# A minibinder against the Kingella kingae hydrogen peroxide-inducible genes activator

The target is the hydrogen peroxide-inducible genes activator of Kingella kingae, or possibly one domain of it. Its site comprises a helix, a loop leading into a strand, and a second helix.

Target sequence: MDITQLKAFITVAHTQNLTQAAEKLFLSQPAVSAQIKAIENDVGTPLFTRTNNGMQLTRAGEVLLPEAESLLQHKHRLEVFAQTLSEHYVQNIQLGLIHPINSNKVSVLTQHIMQT

Starting binder: GLTYEPYEEDGIRWIRISAAPGERIKVSDTIRRLFRILDELGFDALISIEYPDEDNATIYVYILN

Folding the sequences together gives this model.
């Protein structure tokens, strides 16, 4: 089980569509299907079923998804932290709010950041 | 310290928080604090660091939720 397989699993879980997942991953549809088959073989059970509405998670897939997402978040955080080992000083922090966020949450977040 | 400068680009609202003159806070300490704050407040985020010169860092925090 590797990161490429987990990214394919997560992307198909969100799109419910192999073609759309392939577009997002910059892969062919057969390549994405092979990654899904590989992770299902490693787990020992199907993670998706094919339905009239596309790819749907099995119960095993539903249980695995949050764990796979957590692992990728940890990998990202390790990579970010490794970049700090060169010992620089913070000049700016830029908060990008992708979705509408409650103004109280934004205020709390900025207050916590400023407490240094 | 804080200098608050909101702006909008491509449907994303940005808030810039700048270090006060003379403030020297290590990027490693700030990143540890950000991870803790994001977890405590329940934010899902992607972080990117840029190094405009040999002394300074700019941290981008993309809040996804």

All structures and outcomes here come from computation, not from measurement. Residues numbered up to 65 below belong to the binder, and higher numbers to the target. Each trial mutates the incumbent, the best design so far.

## Helix contacts and strand pairing

Trial 1 puts glutamate in place of Lys26, which rests on Tyr89, and arginine in place of Leu41, which lies against Val108 and Leu109. The variant is a comparable predicted hit to the incumbent and is not kept. Glu26 still touches Tyr89, while Arg41 hydrogen-bonds to His112, perhaps offsetting the lost hydrophobic packing.

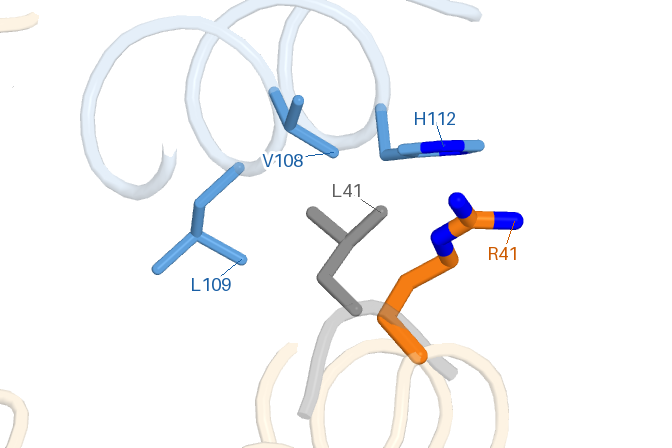
Arginine in place of Leu41, with the old side chain gray, the new one orange, and target Val108, Leu109 and His112 blue. The close-ups each come from a single predicted structure, whose polar contacts are dashed; the text follows the consensus of the predictions, so the two can differ.

Trial 2 has asparagine in place of Arg16, which contacts Asn92 and Gln94, and tyrosine in place of Phe35, which contacts Arg77 and Val80. Their predicted influence on binding is neutral. Asn16 hydrogen-bonds to both amides, but Ser18 loses its bond to Asn92 and Tyr35 keeps only Arg77, so gains and losses may cancel.

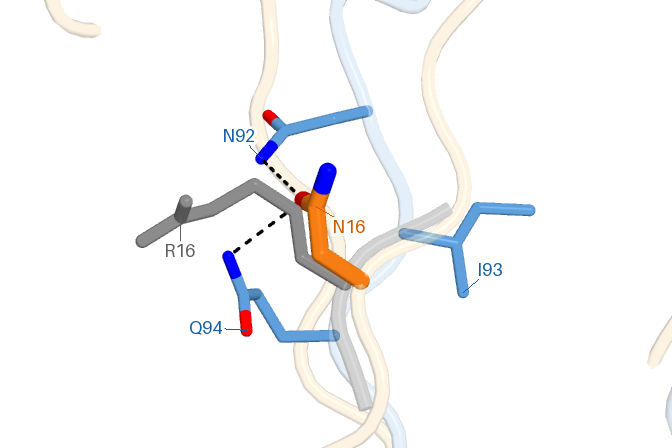
Asparagine in place of Arg16, with target Asn92, Ile93 and Gln94.

Trial 3 tries phenylalanine in place of Ala45, which grazes His76, and threonine in place of Asp55, backbone-paired with Tyr89. The modelled variant probably binds as strongly as the incumbent. Phe45 reaches Arg77 and bonds through its backbone to Gln73, without evident benefit. Thr55 keeps a pairing that needs no particular side chain.

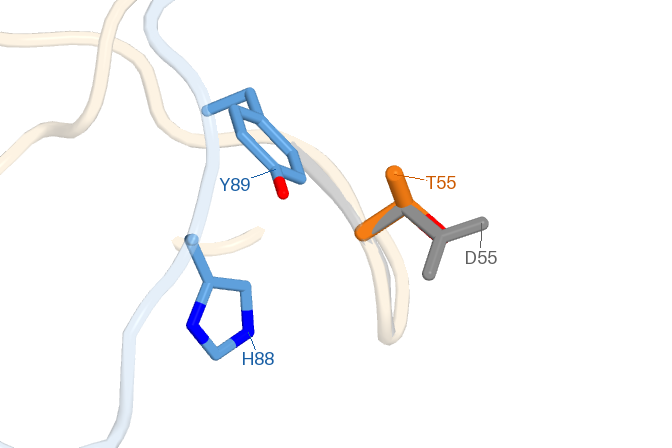
Threonine in place of Asp55, with target His88 and Tyr89.

Trial 4 places glutamine at both Ile17, which pairs with Ile93 and touches Leu95 and Ile113, and Leu46, which touches His76. One would expect the variant to bind just as tightly. Gln17 stays paired and trades hydrophobic contacts for a hydrogen bond to the Thr110 backbone, apparently an even exchange. Gln46 stays on His76.

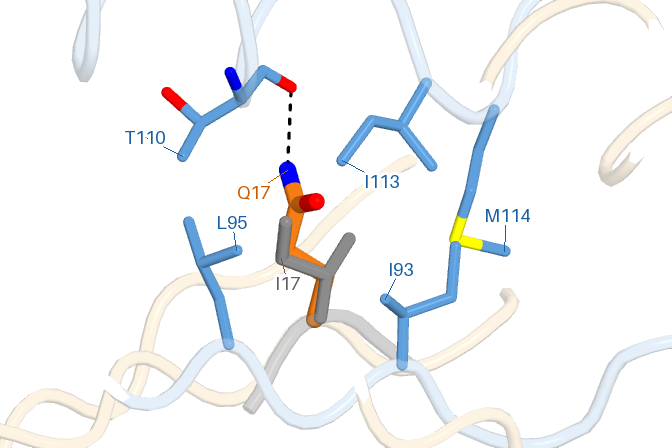
Glutamine in place of Ile17, with target Ile93, Leu95, Thr110 and Ile113.

Trial 5 puts valine in place of Gly11, a loop residue without a steady target contact. After this mutation, the predicted affinity is about the same. Val11 only brushes Leu97 and Ile98, probably burying too little surface to matter.

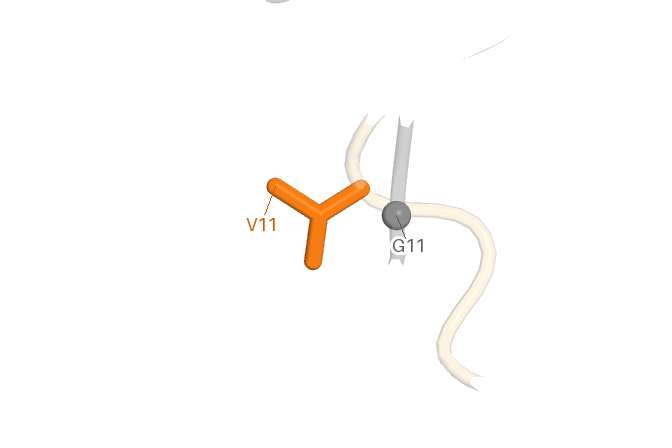
Valine in place of Gly11, with no target residue near enough to draw.

Trial 6 has serine in place of Ala19, paired with Gln91, and glutamate in place of Ile49, which sits on Val80. Honestly, the mutant looks like a wash in the prediction. Ser19 adds a hydrogen bond to the Gln91 backbone, while Glu49 all but leaves Val80, possibly cancelling the gain. The starting design remains the incumbent.

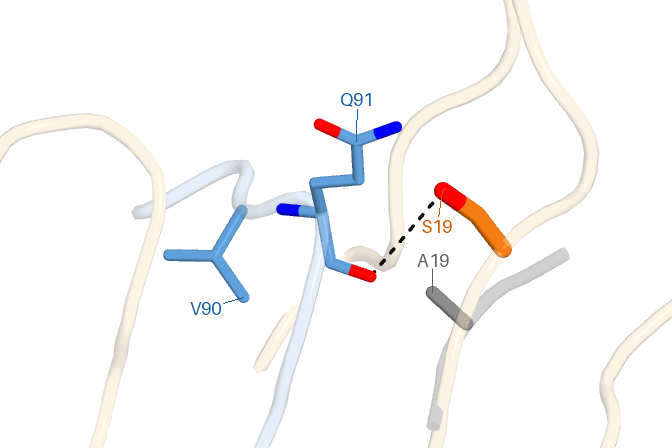
Serine in place of Ala19, with target Val90 and Gln91 and the old binder laid onto the new pose.

## Around Val80 and the loop beyond it

Trial 7 puts arginine in place of Ser28, a helix residue that scarcely reaches Phe81, Thr84 and Glu87. This is a stronger predicted hit and becomes the incumbent. Arg28 lies against Phe81 and Thr84 and hydrogen-bonds to the backbone of Thr84 and Leu85. Its length likely bridges a gap that serine cannot, and its positive tip suits the exposed carbonyls at a helix's end.

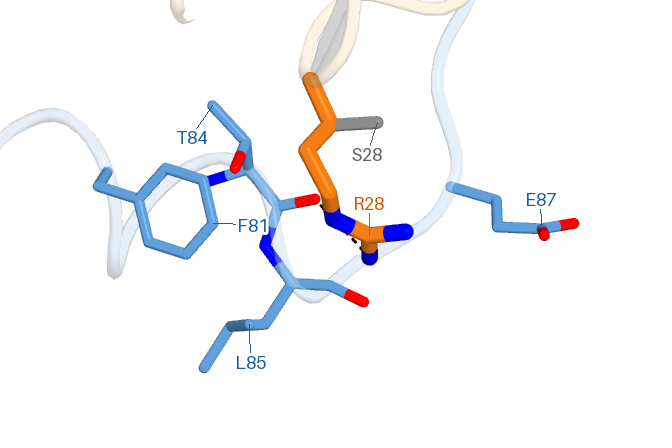
Arginine in place of Ser28, with target Phe81, Thr84, Leu85 and Glu87.

Trial 8 tries serine in place of Lys26, which now forms a salt bridge with Glu87 besides touching Tyr89. The computed effect on binding is neutral. Ser26 loses the bridge and only skims the target loop, suggesting that this ion pair contributes little.

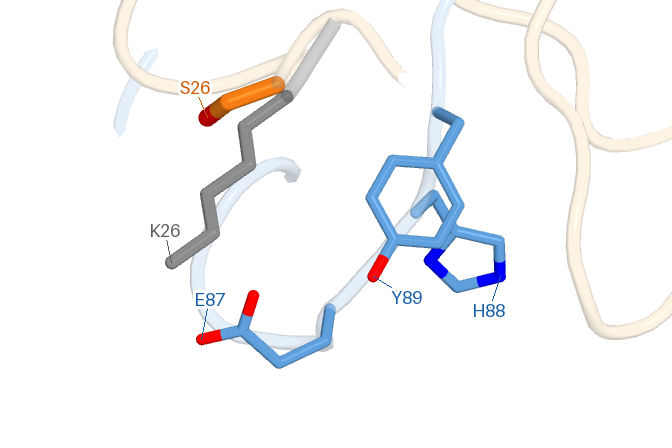
Serine in place of Lys26, with target Glu87, His88 and Tyr89.

Trial 9 has methionine in place of Phe35, on Arg77 and Val80, and phenylalanine in place of Ile49, also on Val80. The modelled variant probably binds less strongly and is dropped. Met35 keeps both partners and Phe49 adds Gln83, but Arg32 leaves Phe81, and Glu54 and Asp55 lose backbone bonds to His88 and Tyr89. Repacking around Val80 may displace the neighbouring loop, though neither mutation is isolated.

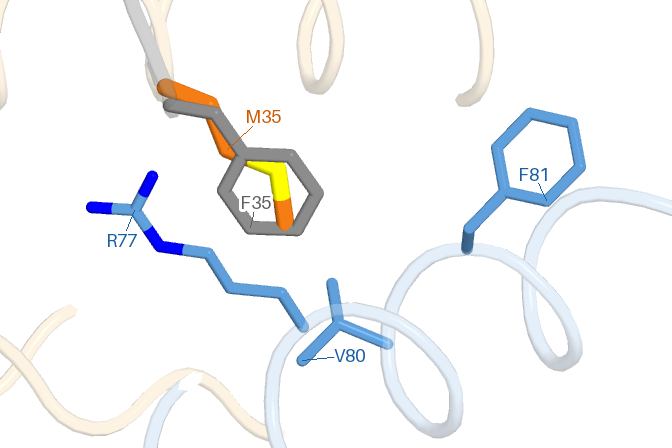
Methionine in place of Phe35, with target Arg77, Val80 and Phe81.

Trial 10 puts threonine in place of Ile47, which touches Val80 and bonds through its backbone to His76. One would expect binding as tight as the incumbent's. Thr47 keeps both contacts, plausibly because it shares isoleucine's branched shape.

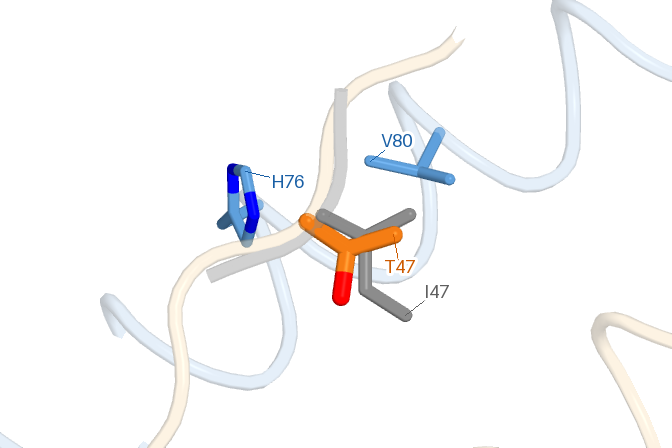
Threonine in place of Ile47, with target His76 and Val80.

## The target strand and its flanks

Trial 11 has tyrosine in place of Arg13, which pairs with and rests on Leu97, and leucine in place of Ile25, which pairs with Val90 and touches Thr116. After these mutations, the predicted affinity is far lower, and the Arg28 incumbent stays. Tyr13 keeps its contacts, but Leu25 has no steady partner, and the Ser18–Asn92 hydrogen bond and Lys26–Glu87 bridge disappear. Lost anchoring at position 25 is a plausible cause, although tyrosine cannot be cleared.

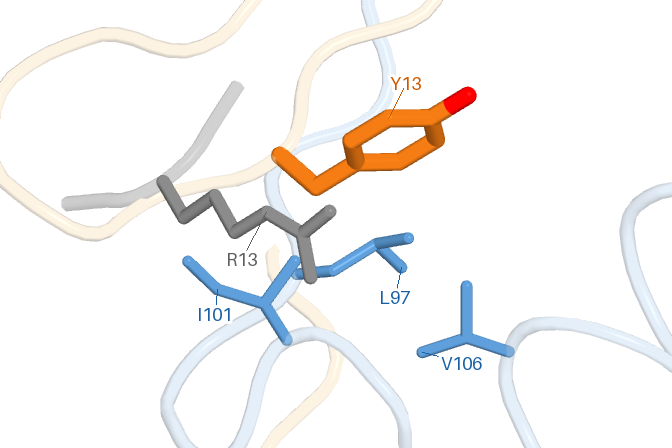
Tyrosine in place of Arg13, with target Leu97, Ile101 and Val106.

Trial 12 puts proline in place of Leu2, which touches Met114, and leucine in place of Tyr51, which touches His88 and hydrogen-bonds to the Gln83 backbone. Honestly, the mutant looks like an improvement in the prediction, and it becomes the incumbent. Pro2 has no steady contact and Leu51 keeps only His88, so the local contacts do not explain the gain. Elsewhere, Tyr4 meets Ile113, Pro6 meets Met114, and Asp55 pairs further along the target. The binder may be seated better, but neither mutation can take sole credit.

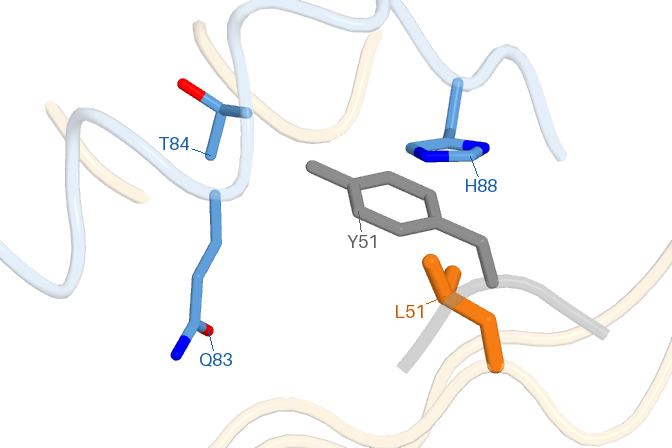
Leucine in place of Tyr51, with target Gln83, Thr84 and His88.

Trial 13 tries asparagine in place of Asp55, now paired with Gln91 and Asn92, and isoleucine in place of Thr58, which grazes Gln94. The result is a comparable predicted hit. Both positions keep their contacts. As with threonine earlier, position 55 seems to work through its backbone.

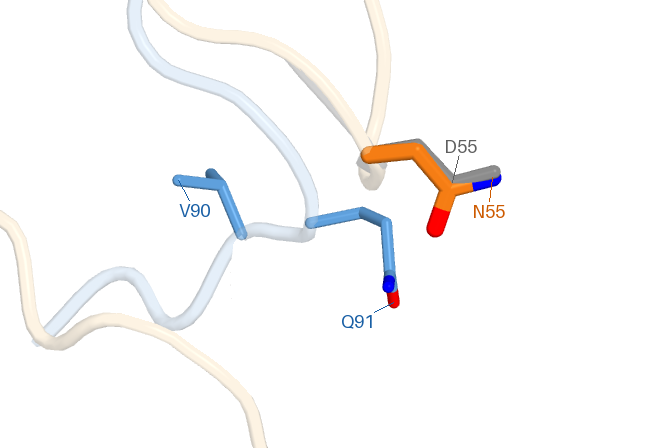
Asparagine in place of Asp55, with target Val90 and Gln91.

Trial 14 puts threonine in place of Ile12, which lies on Gly96 and Ile98. Its predicted influence on binding is neutral. Thr12 hardly reaches Leu97 and Ile98, so this packing appears dispensable.

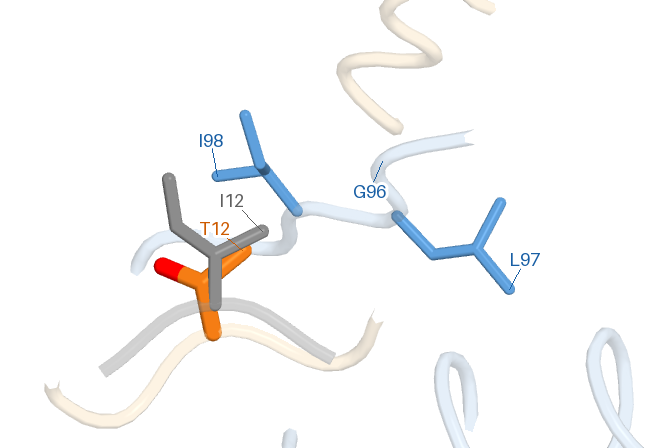
Threonine in place of Ile12, with target Gly96, Leu97 and Ile98.

Trial 15 has valine in place of Ile15, which pairs with Leu95 and touches Thr110, Ile113 and Met114, and serine in place of Lys26, on Glu87 and Tyr89. The modelled variant probably binds as strongly. Val15 retains only the pairing, which may be what matters, and Ser26 again gives up the salt bridge without apparent cost.

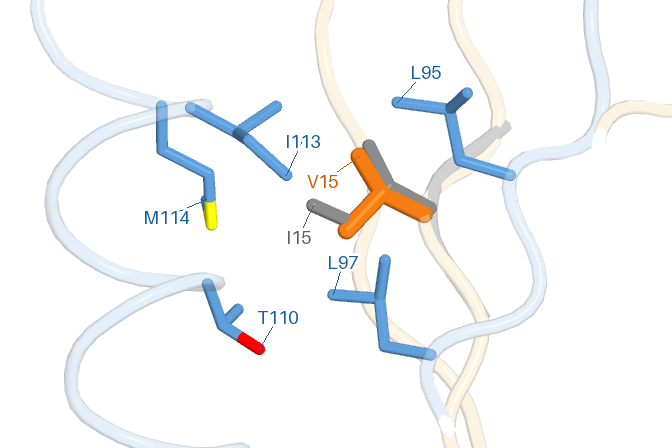
Valine in place of Ile15, with target Leu95, Thr110, Ile113 and Met114.

Trial 16 puts glutamine in place of Arg13, which pairs with Leu97, touches Val106 and hydrogen-bonds to Ser107, and aspartate in place of Asn56, bonded to Asn92. One would expect equally tight binding, so the incumbent stands. Gln13 stays paired and swaps the Ser107 bond for packing on Leu97 and Thr110, while Asp56 keeps its bond. Position 13 apparently needs no positive charge.

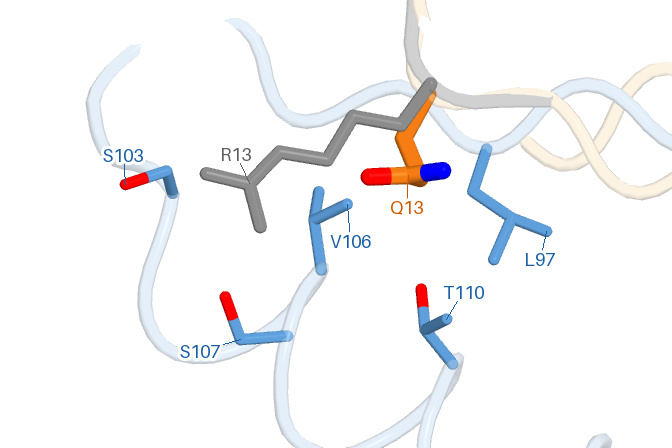
Glutamine in place of Arg13, with target Leu97, Val106, Ser107 and Thr110.

## What the target wants

The best design comes from trial 12 and carries Pro2, Arg28 and Leu51. It is predicted to be far better than the start, with a confidently modelled interface.

Final binder: GPTYEPYEEDGIRWIRISAAPGERIKVRDTIRRLFRILDELGFDALISIELPDEDNATIYVYILN

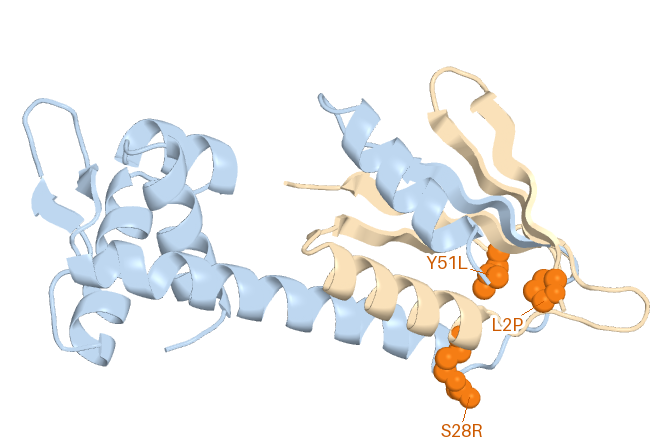
The final complex, with the target pale blue, the binder pale orange and the changed side chains as orange spheres.

The predictions favor holding the target strand from Gln91 to Ile98 between two binder strands, through the backbones of positions 13, 15, 17 and 19 on one side and 55, 57, 59, 61 and 63 on the other. Side chains here are often exchangeable while the pairing survives.

The clearest preference is for arginine over serine at 28, against Phe81 and Thr84 and, in the final model, salt-bridged to Glu87. Pro2 and Leu51 are favored as a pair. The final model also sets hydrophobic Ile31, Phe35, Ile47 and Ile49 on Val80, and Ile37, Leu38 and Leu41 against the helix bearing Leu109 and Ile113, though several of these tolerate polar replacements. Charge at 26 looks optional.

The predictions disfavor Met35 with Phe49 and, much more, Tyr13 with Leu25. Both combinations lose backbone bonds to the target's His88–Val90 loop, which suggests preserving the binder's grip there.